The target is a bacterial TlpA family protein disulfide reductase: MMRACMGRCARVAAMLTGLALCPGVPALASDLRIESPAMPPGDEPRMARELASFAGRPVVVNFWASWCEPCRTEMPALARLSERLAAQDVAVLTVAVSDRDSDAARFMREAGLSLPVLHDRDQRISRAWGARMLPYTVVLDGRHRIVARAQGVVEWDAAAVVERLRRLLE

The starting design is an 85-residue minibinder: DDDDDDDDDNSLYRRLLRFLRENHPDLPDDFHQYMKFYLDNNGDDVSADDLLEFIKQFKKQYFDNGGPYFLQLFDDVKEFLRENQ

In silico complex, binder last:
């Protein structure tokens, strides 16, 4: 049964894609999508209070969980992005979804990271903001309008990504 | 209070979770938590197609081929959904 069902071997120009996407290697496809500015959902009070603390600053909002391996894999690069964009006053806010507060805190500590964590244990924020698969990232400009999104892992500290975000948020 | 009872309003979802615990007890914790996260974000109208799409996305994210175990998981979930629609 299994042998025949791995159609990747039988059909996919397996020589093109199947071997390149093993776990633990950088994803070849990341989808940082630039969008026309639009206001985010405003009806979740915890997120609204958190964003108010970043008034006037662009914010990269990253939805993750400590149990989500691809999320953990990208988090160091996301922290480097925060540092590279600090001179432009860009903040990174992480939203830990469907996760224990202690587990999210433990991951940050063990990874040596100090990014802010908003806890969304009941998934009201992630649902309102459209985070259906993790990791999911929403980029807000200085007026906190959505200007970009990404579904899945991004090489956040790659020069092309950093430069694209710098231009977008100027 | 325990949400394992079959008299919940979201009975297909709850029955699938019970099925997975009974038939795939060795699934890693991140699979179950990812499953719960994905399905909870689809609201009240989780369909069989939504569940199959989750399994496809999970398999793609962890392995291109998914290995023998994930093919069996996928087939078992398809059969469960066919029987429980």
């Amino acid at each position: 049964m299994m042998r025949a069902c791995m159609g990747r071997c039988a059909r996919v120009a397996a020589m093109l894609t199947g071997l390149a996407l093993c776990p633990g290697v950088p994803a070849l496809a990341s989808d940082l999508r630039i969008e026309s500015p639009a206001m985010p959902p405003g009806d979740e009070p915890r997120m609204a209070r958190e964003l108010a603390s970043f008034a006037g600053r662009p914010v990269v909002v990253n939805f993750w969980a400590s149990w989500c391996e691809p999320c953990r894999t990208e988090m160091p690069a996301l922290a480097r992005l925060s540092e590279r964009l600090a001179a432009q006053d860009v903040a990174v806010l992480t939203v830990a979804v469907s996760d224990r507060d202690s587990d999210a805190a433990r991951f940050m500590r063990e990874a040596g990271l100090s990014l802010p964590v908003l806890h969304d244990r009941d998934q009201r924020i992630s649902r309102a903001w459209g985070a259906r698969m993790l990791p999911y990232t929403v980029v807000l400009d200085g007026r906190h309008r959505i200007v970009a999104r990404a579904q899945g892992v991004v090489e956040w500290d790659a020069a092309a990504v950093v430069e694209r975000l710098r231009r977008l948020l100027e | 209070d325990d949400d394992d009872d079959d008299d919940d309003d979201n009975s297909l979802y709850r029955r699938l979770l019970r099925f997975l615990r009974e038939n795939h007890p060795d699934l890693p914790d991140d699979f179950h938590q990812y499953m719960k996260f994905y399905l909870d974000n689809n609201g009240d109208d989780v369909s069989a197609d939504d569940l199959l799409e989750f399994i496809k996305q999970f398999k793609k994210q962890y392995f291109d081929n998914g290995g023998p175990y994930f093919l069996q998981l996928f087939d078992d979930v398809k059969e469960f959904l066919r029987e429980n629609q």

The site is mostly loops. On the target, W67, M133 and L134 offer a hydrophobic surface, with C68, E69 and P70 on one side and the polar Q123, R127 and R132 on another. The binder meets it mainly through helix 2, with help from helix 3. All structures and binding effects here come from computation, not laboratory tests.

## Round 1: F37L, D50L and F63Y

The binder changes F to L at position 37, D to L at 50 and F to Y at 63. F37 lies in helix 2 against the target's W67, V97, Q123 and R132 through L134. D50 grazes the target's R132, and F63 makes no lasting contact.

The resulting binder is predicted to grip less firmly than the start, which remains the working design. It finds no reliable pose. Position 37 is the natural suspect, but this round cannot separate the mutations.

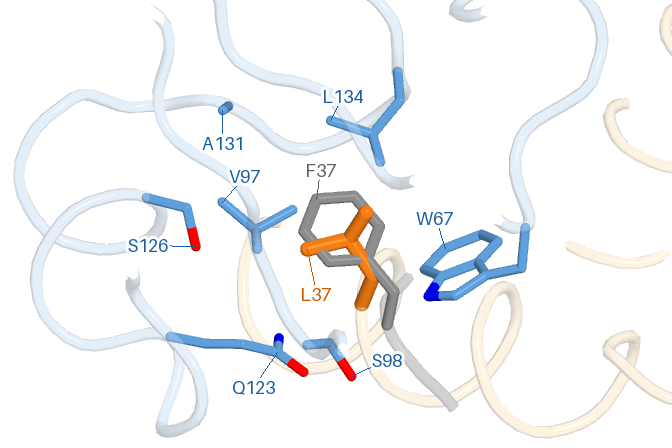
F37L on the earlier pose near target W67, V97 and Q123, with the old side chain gray, the new one orange and target residues blue. In every panel, a dashed line is a polar contact in that particular model; the text counts only contacts that most of the models share.

## Round 2: D75M

D to M at position 75 alters a helix 4 residue with no regular target contact.

For predicted binding, the mutation is about neutral, and it is not kept. M75 also stays off the target, although the pose shifts and the binder's Y38 reaches the target's R132.

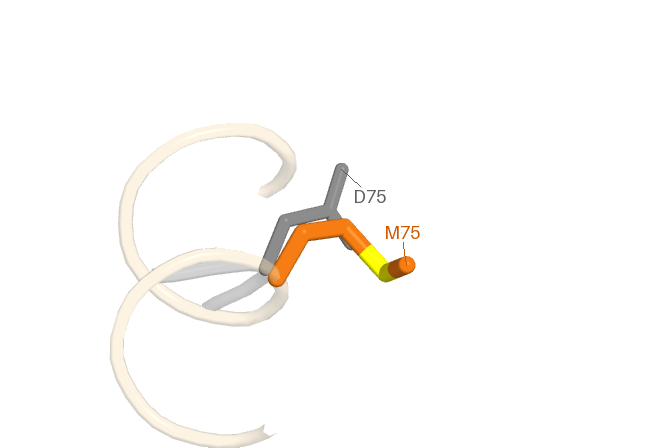
D75M, with the old binder laid onto the new pose and no target residue close enough to draw.

## Round 3: F37L

F to L at position 37 now comes alone, replacing the ring that rests on the target's W67, V97 and L134.

In the modelled complex, this variant binds less favorably than the working design and has no dependable pose. F37L could therefore account for round 1 by itself. Leucine is still hydrophobic, so its shape may be the problem.

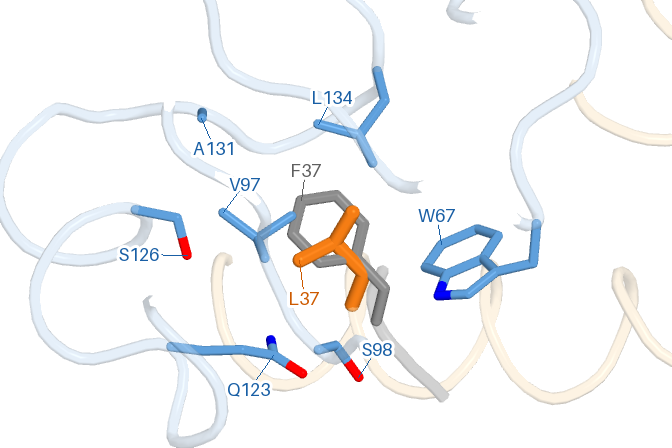
F37L on the earlier pose, beside target W67, V97, Q123 and L134.

## Round 4: Y34K and Y62K

The mutations are Y to K at position 34 and Y to K at 62. Y34, in helix 2, presses against the target's W67, M133 and L134 and hydrogen bonds to the L134 backbone. Y62, in helix 3, brushes the target's E69 and P70.

The pair is predicted to reduce affinity and is dropped. The binder cannot be placed with confidence. A charge against the hydrophobic patch is a plausible cause, though Y62K may contribute.

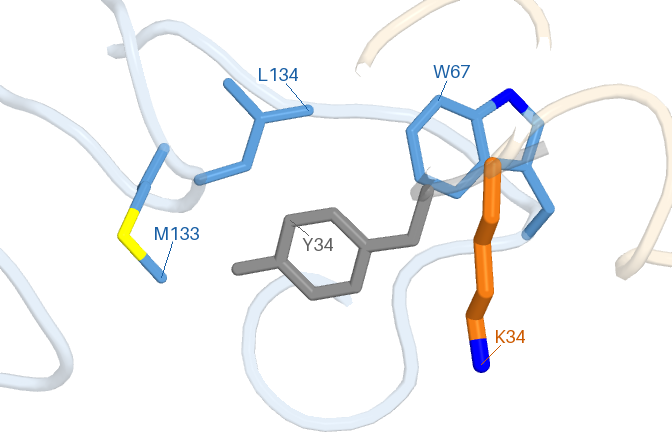
Y34K beside target W67, M133 and L134.

## Round 5: K36E and Q61K

This round changes K to E at position 36 and Q to K at 61. K36 has no stable target contact, while Q61, in helix 3, touches the target's P70 and hydrogen bonds to its L134 backbone.

Computed affinity decreases, so neither is kept. No clear pose emerges. Lysine may be a poor substitute for the glutamine's amide, but the charge reversal at 36 cannot be excluded.

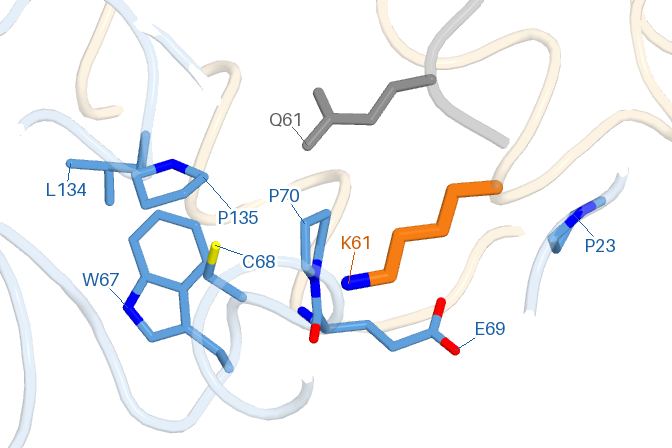
Q61K on the earlier pose, near target E69, P70 and L134.

## Round 6: Y34R

Y to R at position 34 replaces the tyrosine lying on the target's W67, M133 and L134.

The binder likely binds more loosely, according to the prediction, and the working design stands. Again the pose is uncertain. Together with round 4, this suggests that the patch is a poor home for positive charge.

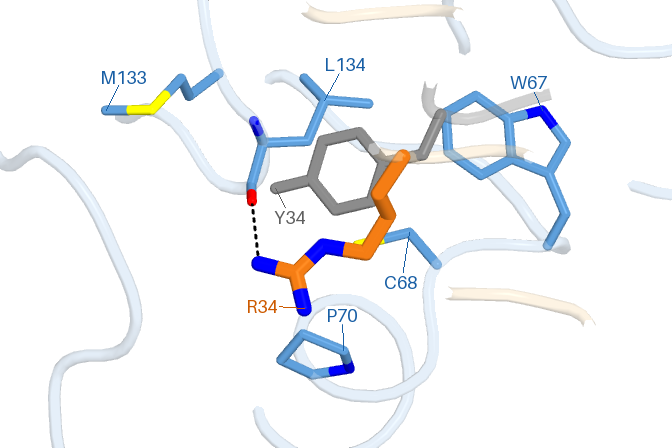
Y34R among target W67, P70, M133 and L134.

## Round 7: D75Q

D to Q at position 75 removes a charge from helix 4, away from the interface.

This binder is expected to grip about as firmly as the working design and is not adopted. Q75 makes no lasting contact. Elsewhere, the binder's Y38 gains a hydrogen bond and packing with the target's R132, while its D30 leaves the target's W67.

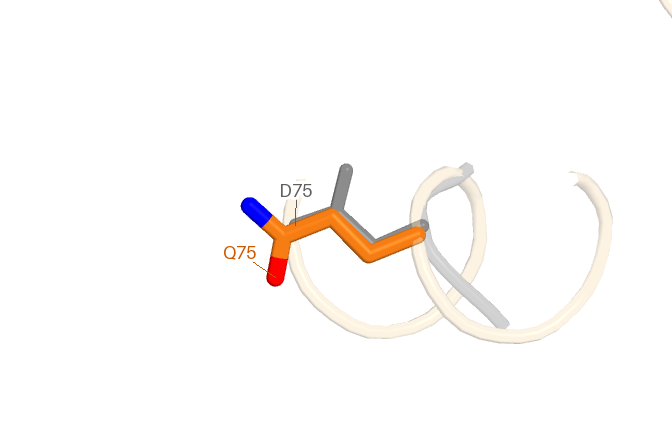
D75Q, with the old binder laid onto the new pose and no target residue in drawing range.

## Round 8: Y38D, N42D and D64E

The mutations are Y to D at position 38, N to D at 42 and D to E at 64. In helix 2, Y38 leans on the target's M133 and N42 hydrogen bonds to its R132. D64 sits in a loop without a consistent contact.

The combination is predicted to be detrimental and is discarded. It yields no trustworthy pose. Acids might seem suited to R132, but aspartate cannot cover a methionine as a ring does, which may matter more.

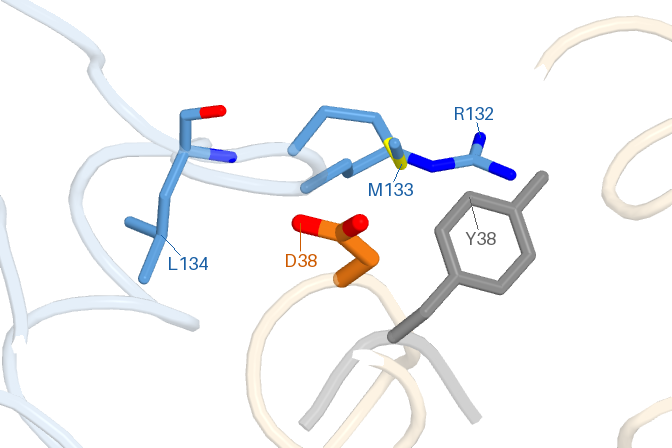
Y38D on the earlier pose, beside target R132, M133 and L134.

## Round 9: D64A

D to A at position 64 trims that loop residue, which has no regular partner on the target.

The modelled variant binds about as favorably as the working design, which stays. A64 makes no stable contact either, and the binder's D30 slips off the target's W67 at no evident cost.

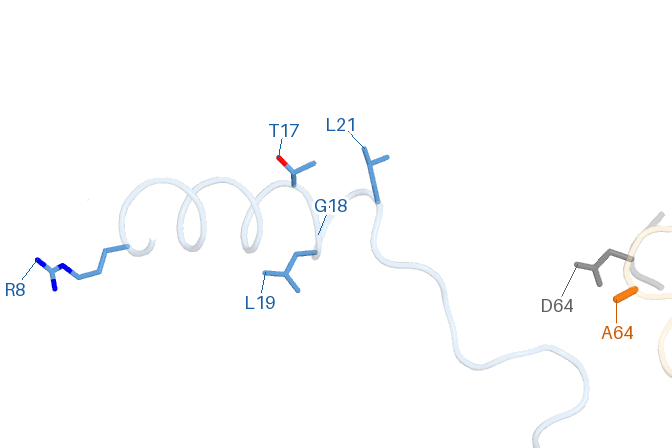
D64A with target R8, T17, L19 and L21.

## Round 10: Y34F

Y to F at position 34 removes the hydroxyl from a residue that contacts the target's W67 and M133 and hydrogen bonds to its L134 backbone.

The mutation is predicted to enhance affinity, and this becomes the working design. The hydrogen bond goes, but in a shifted pose F34 keeps its packing and adds the target's C68 and P70. The binder's F37 and Y38 also reach the target's S126 and R132, respectively. A snugger fit seems to outweigh both the lost bond and the approach of the binder's D30 to the like-charged target E69.

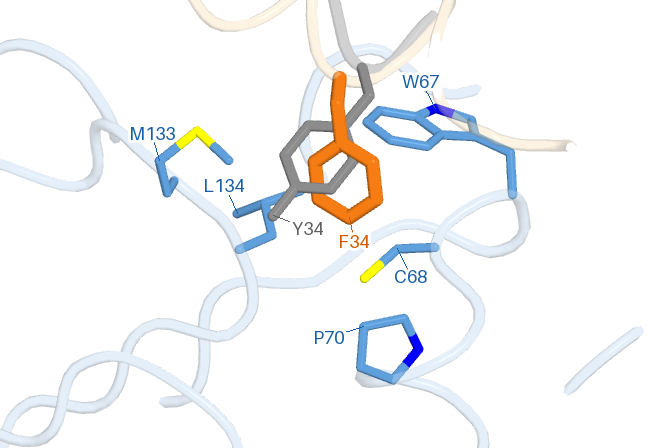
Y34F among target W67, C68, P70, M133 and L134.

## Round 11: F34W

F to W at position 34 enlarges the ring nestled among the target's W67, C68, P70, M133 and L134.

Predicted affinity falls, so F34 stays. The pose moves and W34 misses P70. The binder's F37 loses the target's S126 and A131, and its F54 loses M133. The larger ring probably displaces its neighbors.

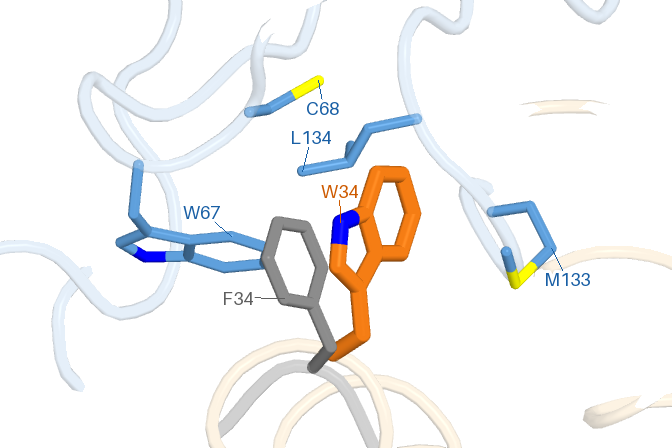
F34W beside target W67, C68, M133 and L134, with the old binder laid onto the new pose.

## Round 12: F37V and D40N

The binder changes F to V at position 37 and D to N at 40. F37 spans the target from W67 and V97 to Q123, S126 and A131 through L134. D40, also in helix 2, hydrogen bonds through its backbone to the target's R127.

The model suggests that this binder likely binds tighter, and both mutations enter the working design. V37 keeps only W67, V97 and Q123, including a backbone hydrogen bond to Q123. N40 now packs against Q123 and hydrogen bonds to it, as the binder's N41 gives up its own bond there. The shifted pose also takes the binder's D30 away from the target's E69.

Since leucine fared worse at 37, smaller size alone is no explanation. Valine's shape, the new amide or both may be responsible.

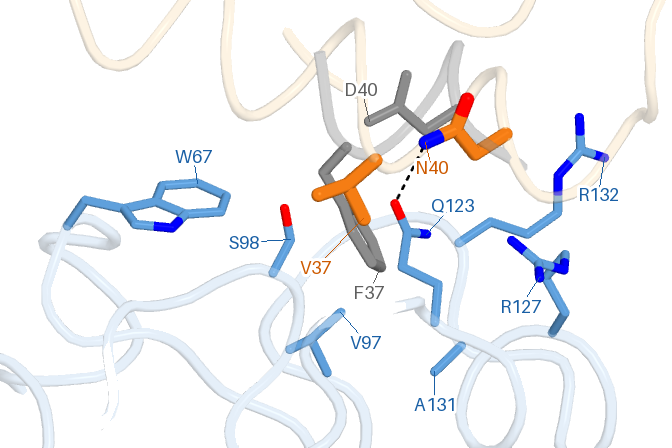
F37V and D40N near target W67, V97, Q123 and R127.

## Round 13: F34Q

F to Q at position 34 puts a neutral amide where the ring now touches the target's W67, C68, M133 and L134.

The predicted grip is about as firm as before, and F34 is retained. Q34 gives up C68 and M133 but restores the hydrogen bond to the L134 backbone. As the pose adjusts, the binder's D30 bonds to the target's E69 backbone, its N41 regains Q123, and its Y38 leaves M133. Polar gains appear to balance lost packing.

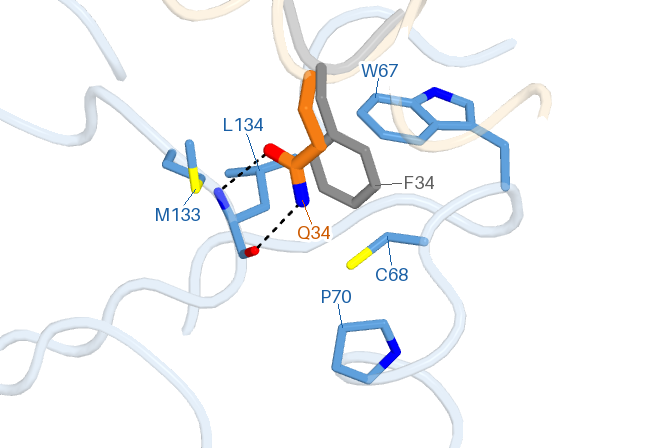
F34Q among target W67, C68, P70, M133 and L134.

## Round 14: D30E, K56R and Q61M

The mutations are D to E at position 30, K to R at 56 and Q to M at 61. D30, in helix 2, skims the target's W67. In helix 3, K56 has no regular contact and Q61 hydrogen bonds to the target's L134 backbone.

The set is strongly detrimental to computed binding and is rejected. The binder adopts a different pose, with E30 grazing the target's L19 and P23 and neither R56 nor M61 engaged. Methionine's side chain cannot replace Q61's hydrogen bond, which may be part of the cause.

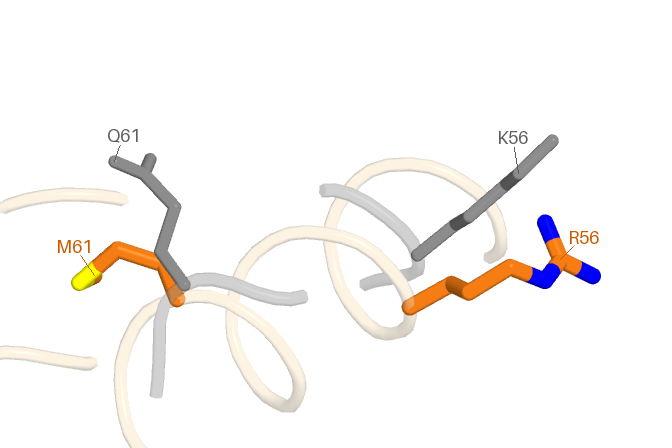
Q61M and K56R, with the old binder laid onto the new pose and no target residue close enough to draw.

## Round 15: D30E and Y38N

D to E at position 30 is paired with Y to N at 38. D30 lightly touches the target's W67, and Y38 covers its R132 and M133.

In the modelled complex, the variant binds far less favorably, so the working design is unchanged. No convincing pose is found. Losing the ring at 38 echoes round 8, but D30E features in both large drops, so the cause stays open.

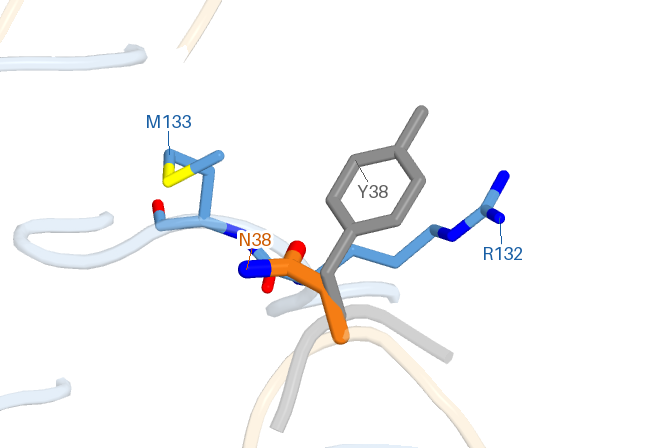
Y38N on the earlier pose, beside target R132 and M133.

## Round 16: Q33K, F34Q and N41Y

Helix 2 changes Q to K at position 33, F to Q at 34 and N to Y at 41. Q33 rests on the target's W67, F34 contacts its W67, C68, M133 and L134, and N41 now has no stable partner.

The combination is predicted to enhance affinity, and all three mutations are kept. K33 stays on W67, while Q34 touches W67, M133 and L134 and bonds to the L134 backbone. Y41 lies against the target's R127, G130 and R132, plausibly because a flat ring suits arginine side chains. In the shifted pose, the binder's D30 bonds to the target's E69 backbone, and its Q57 and Q61 reach the target's Q151 and G152.

F34Q alone was about neutral, so the gain probably needs K33, Y41 or both.

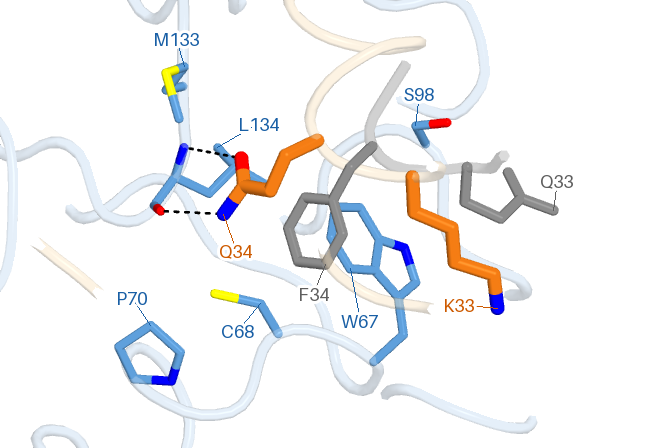
F34Q and Q33K near target W67, P70, M133 and L134.

## What the target wants

The best design overall comes from round 16: DDDDDDDDDNSLYRRLLRFLRENHPDLPDDFHKQMKVYLNYNGDDVSADDLLEFIKQFKKQYFDNGGPYFLQLFDDVKEFLRENQ

It carries Q33K, Y34Q, F37V, D40N and N41Y, and is predicted to bind far better than the start, with a confidently modelled interface.

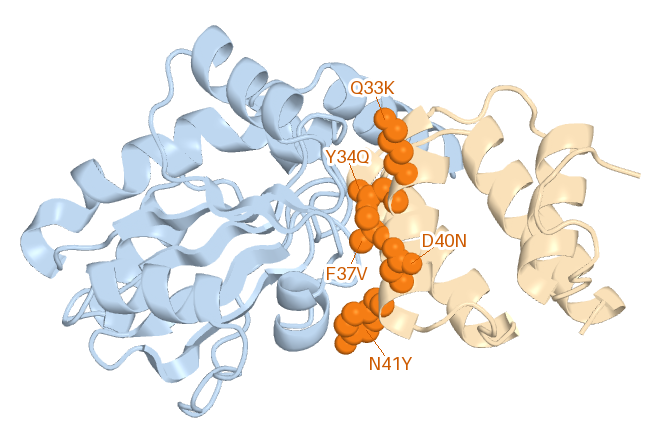
The final complex, with the target pale blue, the binder pale orange and side chains that differ from the start as orange spheres.

The predictions favor a helix 2 that covers the target's W67 from binder positions 33, 34 and 37. Position 34 suits phenylalanine for packing or glutamine for a hydrogen bond to the target's L134 backbone, while positive charge and tryptophan are disfavored. At 37, they favor valine paired with N40 against the target's Q123, and disfavor leucine.

The favored design also places tyrosines at 38 and 41 along the target's R127, R132 and M133. From helix 3, F54, Q57 and F58 surround the target's M133, Y62 meets its P70, and Q61 bonds to its L134 backbone and Q151. Replacing the binder's D30, Y38 or Q61 always accompanied weaker predicted binding, though never as a lone mutation, so keeping them is the cautious choice. Single changes at binder positions 64 and 75 make little predicted difference.